# Fitting an antibody to a CheY-like receiver

How can an antibody cover a surface on which aromatic rings and a methionine lie among charged and polar groups? Burying the hydrophobic side chains is favorable, but a polar group removed from water needs a new partner. This is the problem posed by a patch of helices and loops on the FOG: CheY-like receiver from Phenylobacterium.

Target sequence: MAAAARRVDPVRRILVVDDDEQLCELVTDILEDAGYEAHCIHNDRGAFSALSGVMAYAALVVDVNLGPGVTGFDVARFARQMRPTLPVLYVSGDSSEASFRAFGVPGSAFVEKPFPADELVRRLRLITGDNEA

Starting antibody Fv: VH: QVQLVESGGGVVKPGGSLRVSCVVSGFTFGIYIDHWVRQAPGKGLEWVSSIFEYIGLINYAESVKGRFTISRDNAKNSLYLQMNSLRAEDTAVYYCARDGLDPEDEGQKMPWGQGTLVTVSS VL: QAVVTQPPSVSGAPGQRVIISCTGSGSDILDEPPVHWYQQLPGTAPKLLIYGNSNRESGVPDRFSGSKSGTSASLAITGLQAEDEADYYCQSYLGFLRLVFGGGTKLTVL

Structure prediction before any mutation:
Amino acid sequence: MAAAARRVDPVRRILVVDDDEQLCELVTDILEDAGYEAHCIHNDRGAFSALSGVMAYAALVVDVNLGPGVTGFDVARFARQMRPTLPVLYVSGDSSEASFRAFGVPGSAFVEKPFPADELVRRLRLITGDNEA
Amino acid sequence: QVQLVESGGGVVKPGGSLRVSCVVSGFTFGIYIDHWVRQAPGKGLEWVSSIFEYIGLINYAESVKGRFTISRDNAKNSLYLQMNSLRAEDTAVYYCARDGLDPEDEGQKMPWGQGTLVTVSS
Amino acid sequence: QAVVTQPPSVSGAPGQRVIISCTGSGSDILDEPPVHWYQQLPGTAPKLLIYGNSNRESGVPDRFSGSKSGTSASLAITGLQAEDEADYYCQSYLGFLRLVFGGGTKLTVL
């Protein structure tokens, strides 16, 4: 009798944007262990290029501080231009709650660095509507 | 508030060239995508070209590829469309439009200009 | 041919409600990208009415509304008035660097 919960059939691709290359790879590993396909980009221009392409992403995980250039808030706003409901999870090492409230796209969430791996995945599943109940 | 003003339209013979311009004001954020759209007399709206200069991407409609060149002059806040080898079917009002990242509208609004008329006629 | 379809014309009497549809061909046209709506009065430039599927531009009466479901978008006009007689265009994206327009709908007020 097959009454078990079903995982989401298609591989879900997550765009991860963080200028800290080691953290970006760590996030990628966490997400891949959770069954996602994750792509790591290290700057704002790379993020805009990826988002301008034909590849569809199920969510954006973006560090607020991307070094020189624009911020993770701007990247998320750009992504939402084509994908108005694209799930967004911000990652921040600063005291970012006021900035998130002021500039975070609607329906987004954030996690503060450092974060437990299971918290990152839990937040992502909530904003994407992945079945975990 | 963002304002876009086109200029440079006029009458030109088939095979000729013309450059239309779009000056953008009231825009305070530096990431945007600019578009040219045209409308032939009595016809619908037709996308012509787009530029995302920040990352160096440009695209053209097939009907104008190889004849038209989109460009920007950031010092003058100006968008250009250089139109060469003009044909009668290029006769249209040419509009510019900008997709910006303005937080006030969540980056969703794309303001347009009022257009400039290009007539290709013998 | 256009990959976004609008009826060529619609009509209604003053005070009535009309709906103008905007439908993408295929499963990926109008799927996620937003739809914008423009009004073009005779002899004038197109003016933005609705952006981001359902947001009214400043100065647009609340009797204009937009919605989107799947690959179909709709512009609804309630309390139809004579000055609403115009051409209406929907516009969306095939990518950040490629706009796509419906063929336009002529609204006649009877």
């Amino acid at each position: 009798m097959a009454a078990a919960a079903r995982r989401v059939d298609p591989v879900r691709r997550i765009l991860v944007v963080d200028d800290d290359e080691q953290l970006c790879e760590l996030v990628t590993d966490i997400l891949e262990d959770a069954g996602y396909e994750a792509h790591c980009i290290h700057n704002d221009r790379g993020a805009f290029s990826a988002l301008s392409g034909v590849m569809a992403y199920a969510a954006l995980v973006v560090d607020v501080n991307l070094g020189p250039g624009v911020t993770g808030f701007d990247v998320a706003r750009f992504a939402r231009q084509m994908r108005p409901t694209l799930p967004v999870l911000y990652v921040s090492g600063d005291s970012s709650e006021a900035s998130f409230r002021a500039f975070g796209v609607p329906g987004s969430a954030f996690v503060e660095k450092p974060f437990p791996a299971d918290e990152l995945v839990r937040r992502l599943r909530l904003i994407t509507g992945d079945n975990e109940a | 508030q963002v304002q876009l003003v086109e200029s440079g339209g006029g009458v030109v013979k088939p095979g000729g060239s013309l450059r239309v311009s779009c000056v953008v004001s009231g825009f305070t954020f530096g990431i945007y995508i600019d578009h040219w759209v045209r409308q032939a007399p009595g016809k619908g709206l037709e996308w012509v070209s787009s530029i995302f200069e920040y990352i160096g991407l440009i695209n053209y409609a097939e009907s104008v590829k190889g004849r038209f060149t989109i460009s920007r002059d950031n010092a003058k806040n100006s968008l250009y469309l250089q139109m060469n080898s003009l044909r009668a079917e290029d006769t249209a009002v040419y509009y510019c439009a900008r997709d910006g990242l303005d937080p006030e509208d969540e980056g969703q609004k794309m303001p347009w200009g009022q257009g400039t008329l290009v007539t290709v006629s013998s | 041919q256009a990959v976004v379809t609008q009826p060529p014309s619609v009509s209604g009497a003053p005070g009535q409600r009309v709906i103008i549809s905007c439908t993408g061909s295929g499963s990926d046209i109008l799927d996620e990208p937003p739809v914008h709506w423009y009004q073009q009065l005779p002899g004038t430039a197109p003016k933005l009415l609705i952006y981001g599927n359902s947001n009214r531009e400043s100065g647009v009466p609340d009797r204009f509304s937009g919605s989107k479901s799947g690959t179909s978008a709709s512009l609804a006009i309630t309390g139809l008035q004579a000055e609403d007689e115009a051409d209406y265009y929907c516009q969306s994206y095939l990518g950040f660097l490629r706009l796509v327009f419906g063929g336009g709908t002529k609204l006649t007020v009877l």

All structures and binding effects described here are computed predictions, not measurements. Antibody residues are marked HC (heavy chain) or LC (light chain) and numbered sequentially along each; unmarked residues belong to the target. Each step modifies the baseline, the best design so far.

## Step 1: HC L101F and LC F96N

This variant is predicted to bind tighter than the starting design. LC Phe96, in CDR-L3, lies against Leu51, Ser52, Phe78 and Met82; asparagine trades those contacts for a backbone-to-backbone hydrogen bond with Ser52. In CDR-H3, HC Leu101 meets Arg77 and Phe78, whereas phenylalanine here meets only Arg77. The pose shifts, and HC Gly100 and HC Gly107 lose their backbone hydrogen bonds to Gln81.

A smaller residue may let CDR-L3 approach the target backbone, but neither substitution can be credited alone. Both enter the baseline.

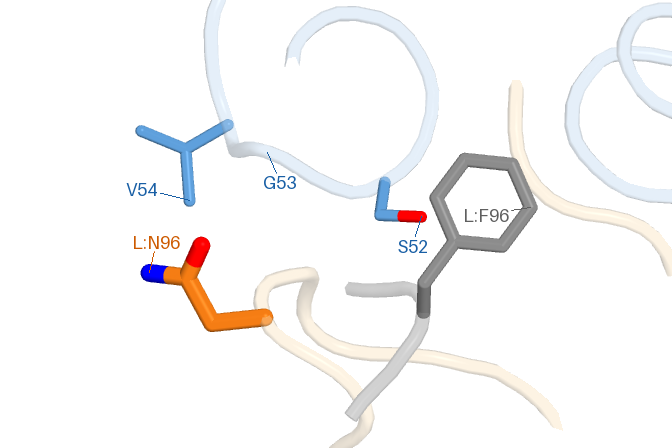
LC F96N near Ser52, Gly53 and Val54, with the old side chain in gray overlaid on the new pose, the new one in orange and target residues in blue. Throughout, dashed lines are the polar contacts of just the one model drawn; the text counts only contacts that most of the models share.

## Step 2: HC Y54A and HC F101L

Predicted binding deteriorates sharply. HC Tyr54, in CDR-H2, rests against Asp44, Arg45 and Phe48, with a hydrogen bond to Asp44 and a backbone hydrogen bond to Arg45. Neither alanine nor the restored HC Leu101 holds a lasting contact, and in the shifted pose HC Ile33 leaves Phe78. Losing tyrosine, whose ring and hydroxyl suit this mixed surface, is the likelier cause. The baseline stands.

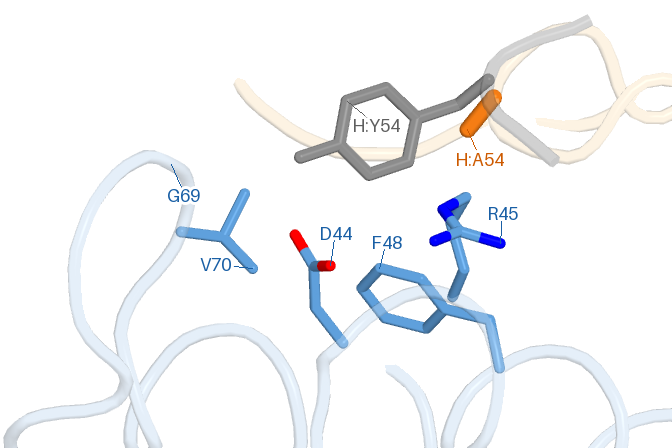
HC Y54A near Asp44, Arg45 and Phe48.

## Step 3: LC G95Y and LC N96S

Predicted affinity falls below that of the baseline. LC Gly95 only grazes Ser52, Gly53 and Val54, while tyrosine settles against the latter two. LC Ser96 keeps the backbone bond and adds packing with Ser52 and Met82. Elsewhere, HC Gly100 regains its bond to Gln81, but the salt bridge from LC Glu32 to Arg83 breaks. Glycine may permit a loop shape worth more than the added packing. Neither substitution is kept.

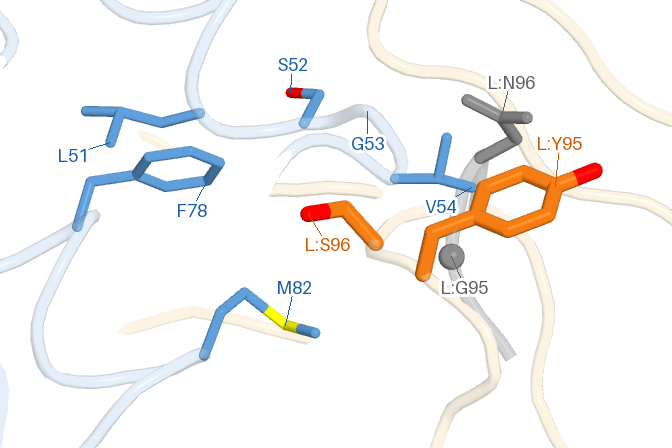
LC G95Y and LC N96S near Ser52, Gly53, Val54 and Met82.

## Step 4: LC E32D and LC N96S

The variant and the baseline are expected to bind about equally. In CDR-L1, the shorter LC Asp32 gives up the salt bridge to Arg83. LC Ser96 retains the backbone bond, adds a further hydrogen bond to Ser52 and nestles against Ser52 and Met82. The pose shifts, bringing LC Leu94 onto Val54. The tolerance of serine here suggests that LC Tyr95 was the liability in step 3. The baseline is unchanged.

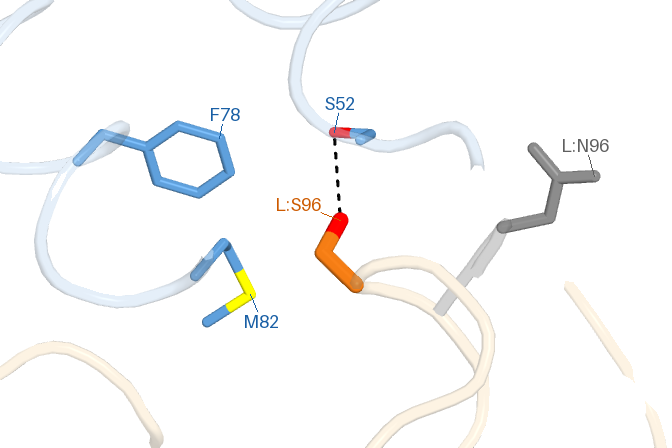
LC N96S near Ser52, Phe78 and Met82.

## Step 5: LC P34A

Modelled binding improves over the baseline. LC Pro34, in CDR-L1, sits against Met82 and Pro84. Alanine preserves the Pro84 contact and forms a backbone-to-backbone hydrogen bond with Met82, while LC Glu32 gains contact with Ala56.

Proline has no amide hydrogen and restricts the backbone, so replacing it plausibly supplies a donor or the freedom to align the new bond. The substitution joins the baseline.

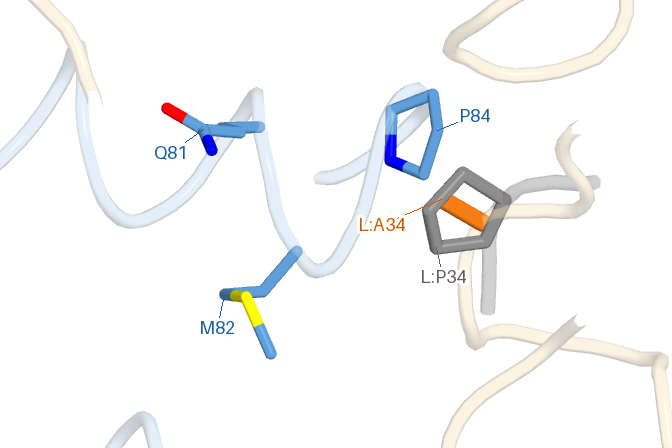
LC P34A near Gln81, Met82 and Pro84.

## Step 6: LC E32G

Computed affinity stands level with that of the baseline. Glycine forfeits the glutamate's packing with Ala56 and Arg83, along with its salt bridge, while LC Pro33 comes against Arg83. That contact may compensate, or the ion pair may be worth little, as is common where water competes for the charges. The baseline keeps glutamate.

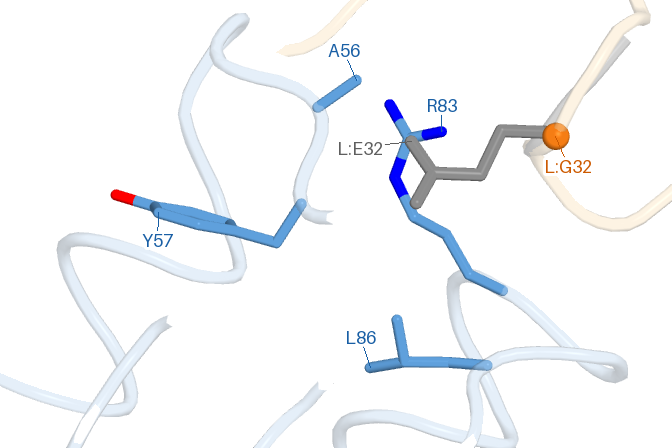
LC E32G near Ala56, Tyr57, Arg83 and Leu86.

## Step 7: HC F52N and LC G52L

This variant is predicted to bind far more weakly. In the baseline, HC Phe52 of CDR-H2 lies against Phe48 and Phe78, and LC Gly52 of CDR-L2 just brushes Pro84. The variant cannot be placed reliably on the target, so its contacts are unknown. A polar amide may disrupt the aromatic cluster, leucine may crowd Pro84, or both. The pair is discarded.

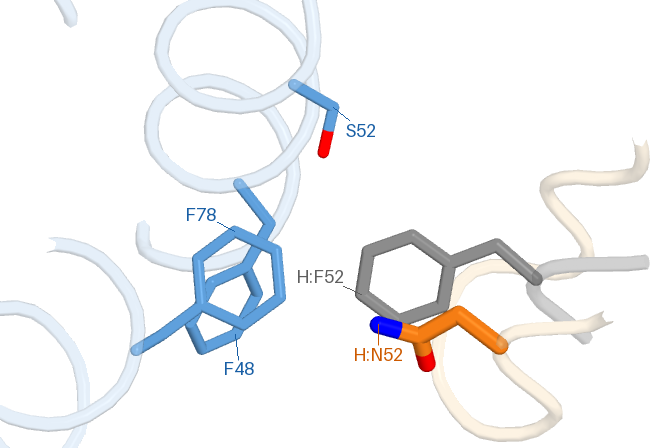
HC F52N near Phe48, Ser52 and Phe78.

## Step 8: LC Y93N and LC N96R

Predicted binding deteriorates. LC Tyr93, in CDR-L3, leans on Met82, which asparagine scarcely reaches. LC Arg96 keeps the backbone bond, extends along Ser52, Phe78 and Met82, and hydrogen-bonds to Gln81. Other packing appears, including HC Phe101 with Phe48, although LC Glu32 leaves Ala56. Losing the tyrosine ring, or placing a charge beside hydrophobic residues, may outweigh the gains. Neither substitution is retained.

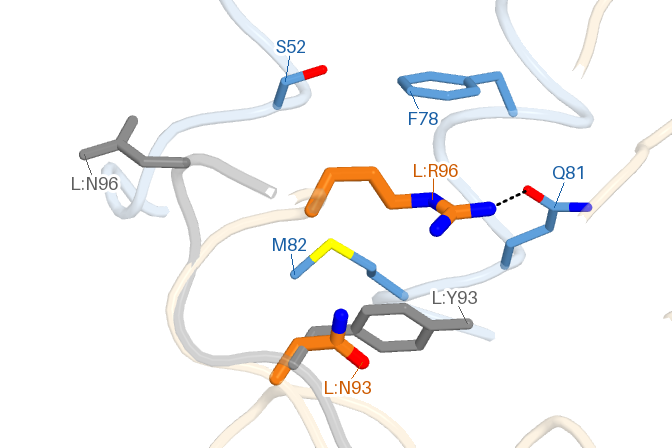
LC Y93N and LC N96R near Ser52, Phe78, Gln81 and Met82.

## Step 9: HC F52L and LC N96T

Expected affinity drops far below that of the baseline. HC Leu52 reaches Phe78 but no longer Phe48, and HC Phe101 loses its baseline contacts with Asp74 and Arg77. LC Thr96 keeps the Ser52 bond, adds a hydrogen bond to the Leu51 backbone and meets Ser52 and Phe78. Together with step 7, this suggests that HC position 52 needs an aromatic ring, although neither step isolates it. The baseline stays.

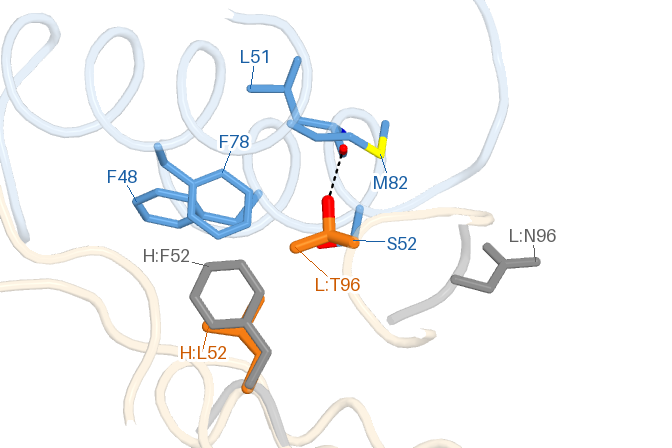
HC F52L and LC N96T near Phe48, Leu51, Ser52 and Phe78.

## Step 10: HC Q108P

The variant is predicted to bind much like the baseline. Neither glutamine nor proline at this CDR-H3 position touches the target consistently, and the loop apparently accommodates the stiffer backbone. The substitution is not adopted.

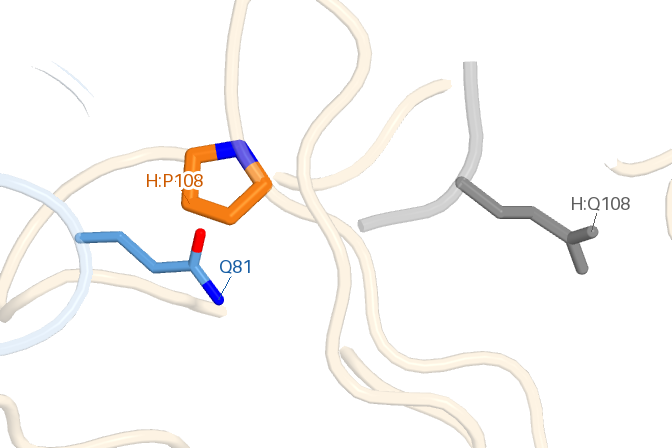
HC Q108P shown with Gln81.

## Step 11: HC G100E and LC G95P

Computed binding weakens. HC Glu100, like the glycine before it, only skims Gln81. LC Pro95 gains packing with Val54, but HC Phe101 leaves Asp74 and Arg77, and LC Glu32 leaves Ala56. Glycine allows backbone angles that other residues resist, so either substitution could strain its loop. Both glycines remain.

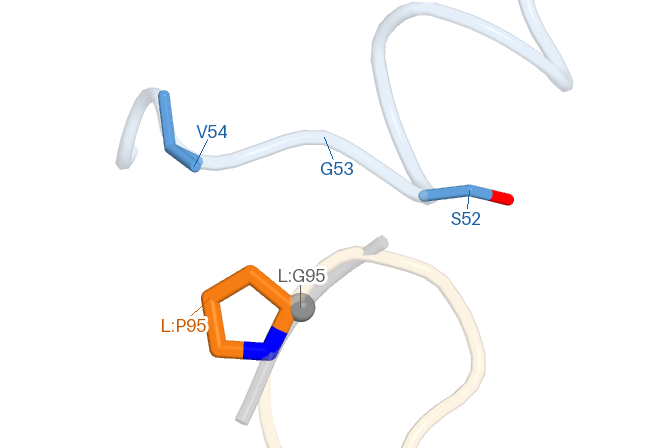
LC G95P near Ser52, Gly53 and Val54.

## Step 12: HC I31A

Predicted affinity stands below that of the baseline. HC Ile31, in CDR-H1, spans Phe48, Val70 and Phe78, whereas alanine reaches only Phe48. Although HC Phe29 picks up Val70, a methyl group probably leaves this hydrophobic patch underfilled. Isoleucine is kept.

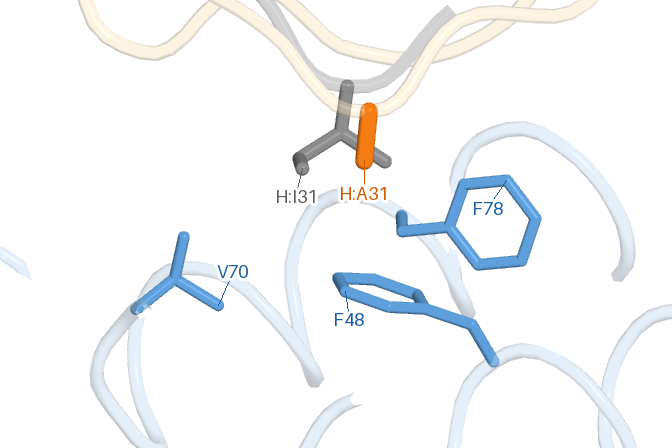
HC I31A near Phe48, Val70 and Phe78.

## Step 13: LC D31N

The modelled variant binds about as well as the baseline. Neither aspartate nor asparagine at this CDR-L1 position has a persistent partner on the target, so the charge appears to matter little. The baseline is unchanged.

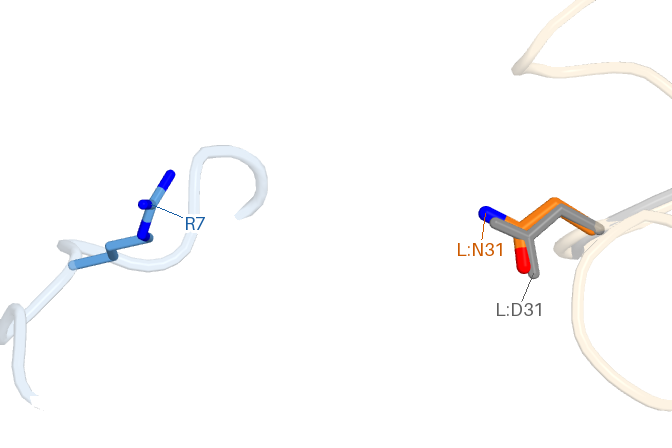
LC D31N shown with Arg7.

## Step 14: LC E32P

Predicted binding holds steady. Proline loses the glutamate's packing and salt bridge, and merely brushes Met82, Arg83 and Pro84; HC Phe101 also loses Asp74. As with aspartate and glycine, the salt bridge seems dispensable. The substitution is not carried forward.

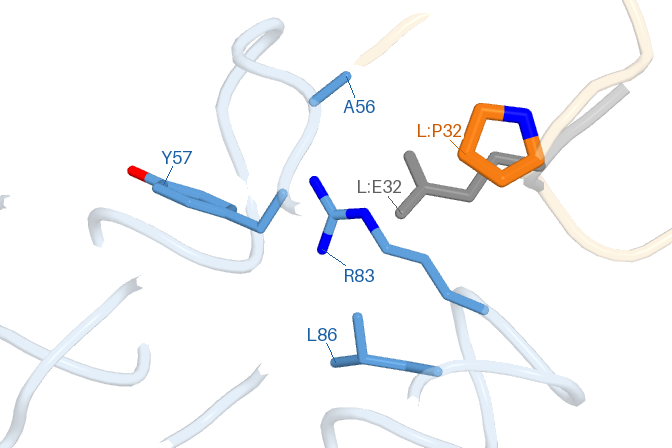
LC E32P near Ala56, Tyr57, Arg83 and Leu86.

## The resulting design

The best design carries HC L101F, LC F96N and LC P34A. It is predicted to bind far better than the starting antibody, through a confidently modelled interface.

Final sequence: VH: QVQLVESGGGVVKPGGSLRVSCVVSGFTFGIYIDHWVRQAPGKGLEWVSSIFEYIGLINYAESVKGRFTISRDNAKNSLYLQMNSLRAEDTAVYYCARDGFDPEDEGQKMPWGQGTLVTVSS VL: QAVVTQPPSVSGAPGQRVIISCTGSGSDILDEPAVHWYQQLPGTAPKLLIYGNSNRESGVPDRFSGSKSGTSASLAITGLQAEDEADYYCQSYLGNLRLVFGGGTKLTVL

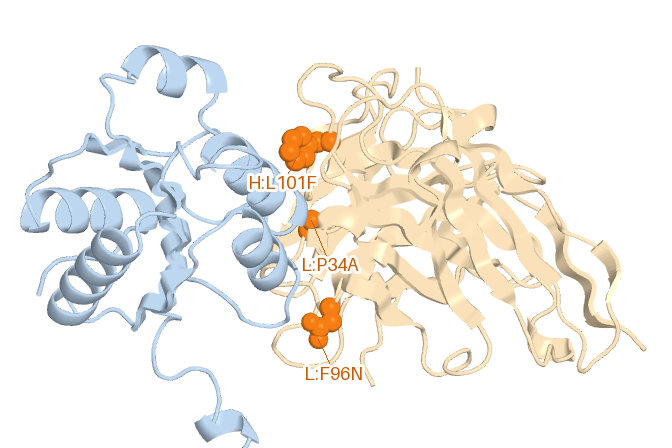
The final complex, with the target in pale blue, the antibody in pale orange and the side chains introduced by HC L101F, LC F96N and LC P34A as orange spheres.

## What the target asks of a binder

The predictions favor bulky hydrophobic side chains over Phe48 and Phe78: aromatic HC Phe52 and aliphatic HC Ile31, flanked by the untested HC Ile33 and HC Ile55. HC Tyr54 combines ring packing with hydrogen bonding at Asp44 and Arg45, and HC Phe101 covers Asp74, Arg77 and Phe78.

In the light chain, they favor compact residues that pair backbone with backbone, LC Ala34 with Met82 and LC Asn96 with Ser52, alongside the LC Tyr93 ring on Met82. Of all these preferences, only those at HC 31 and LC 34 rest on single substitutions. LC 31, LC 32 and HC 108 tolerate the replacements tried.

The predictions disfavor shrinking HC Ile31, HC Phe52 or HC Tyr54 and placing proline at LC 34. Less certainly, they disfavor replacing LC Tyr93, LC Gly95 or HC Gly100. Extra contacts from CDR-L3 should not be expected to repay a loss of packing at the hydrophobic center.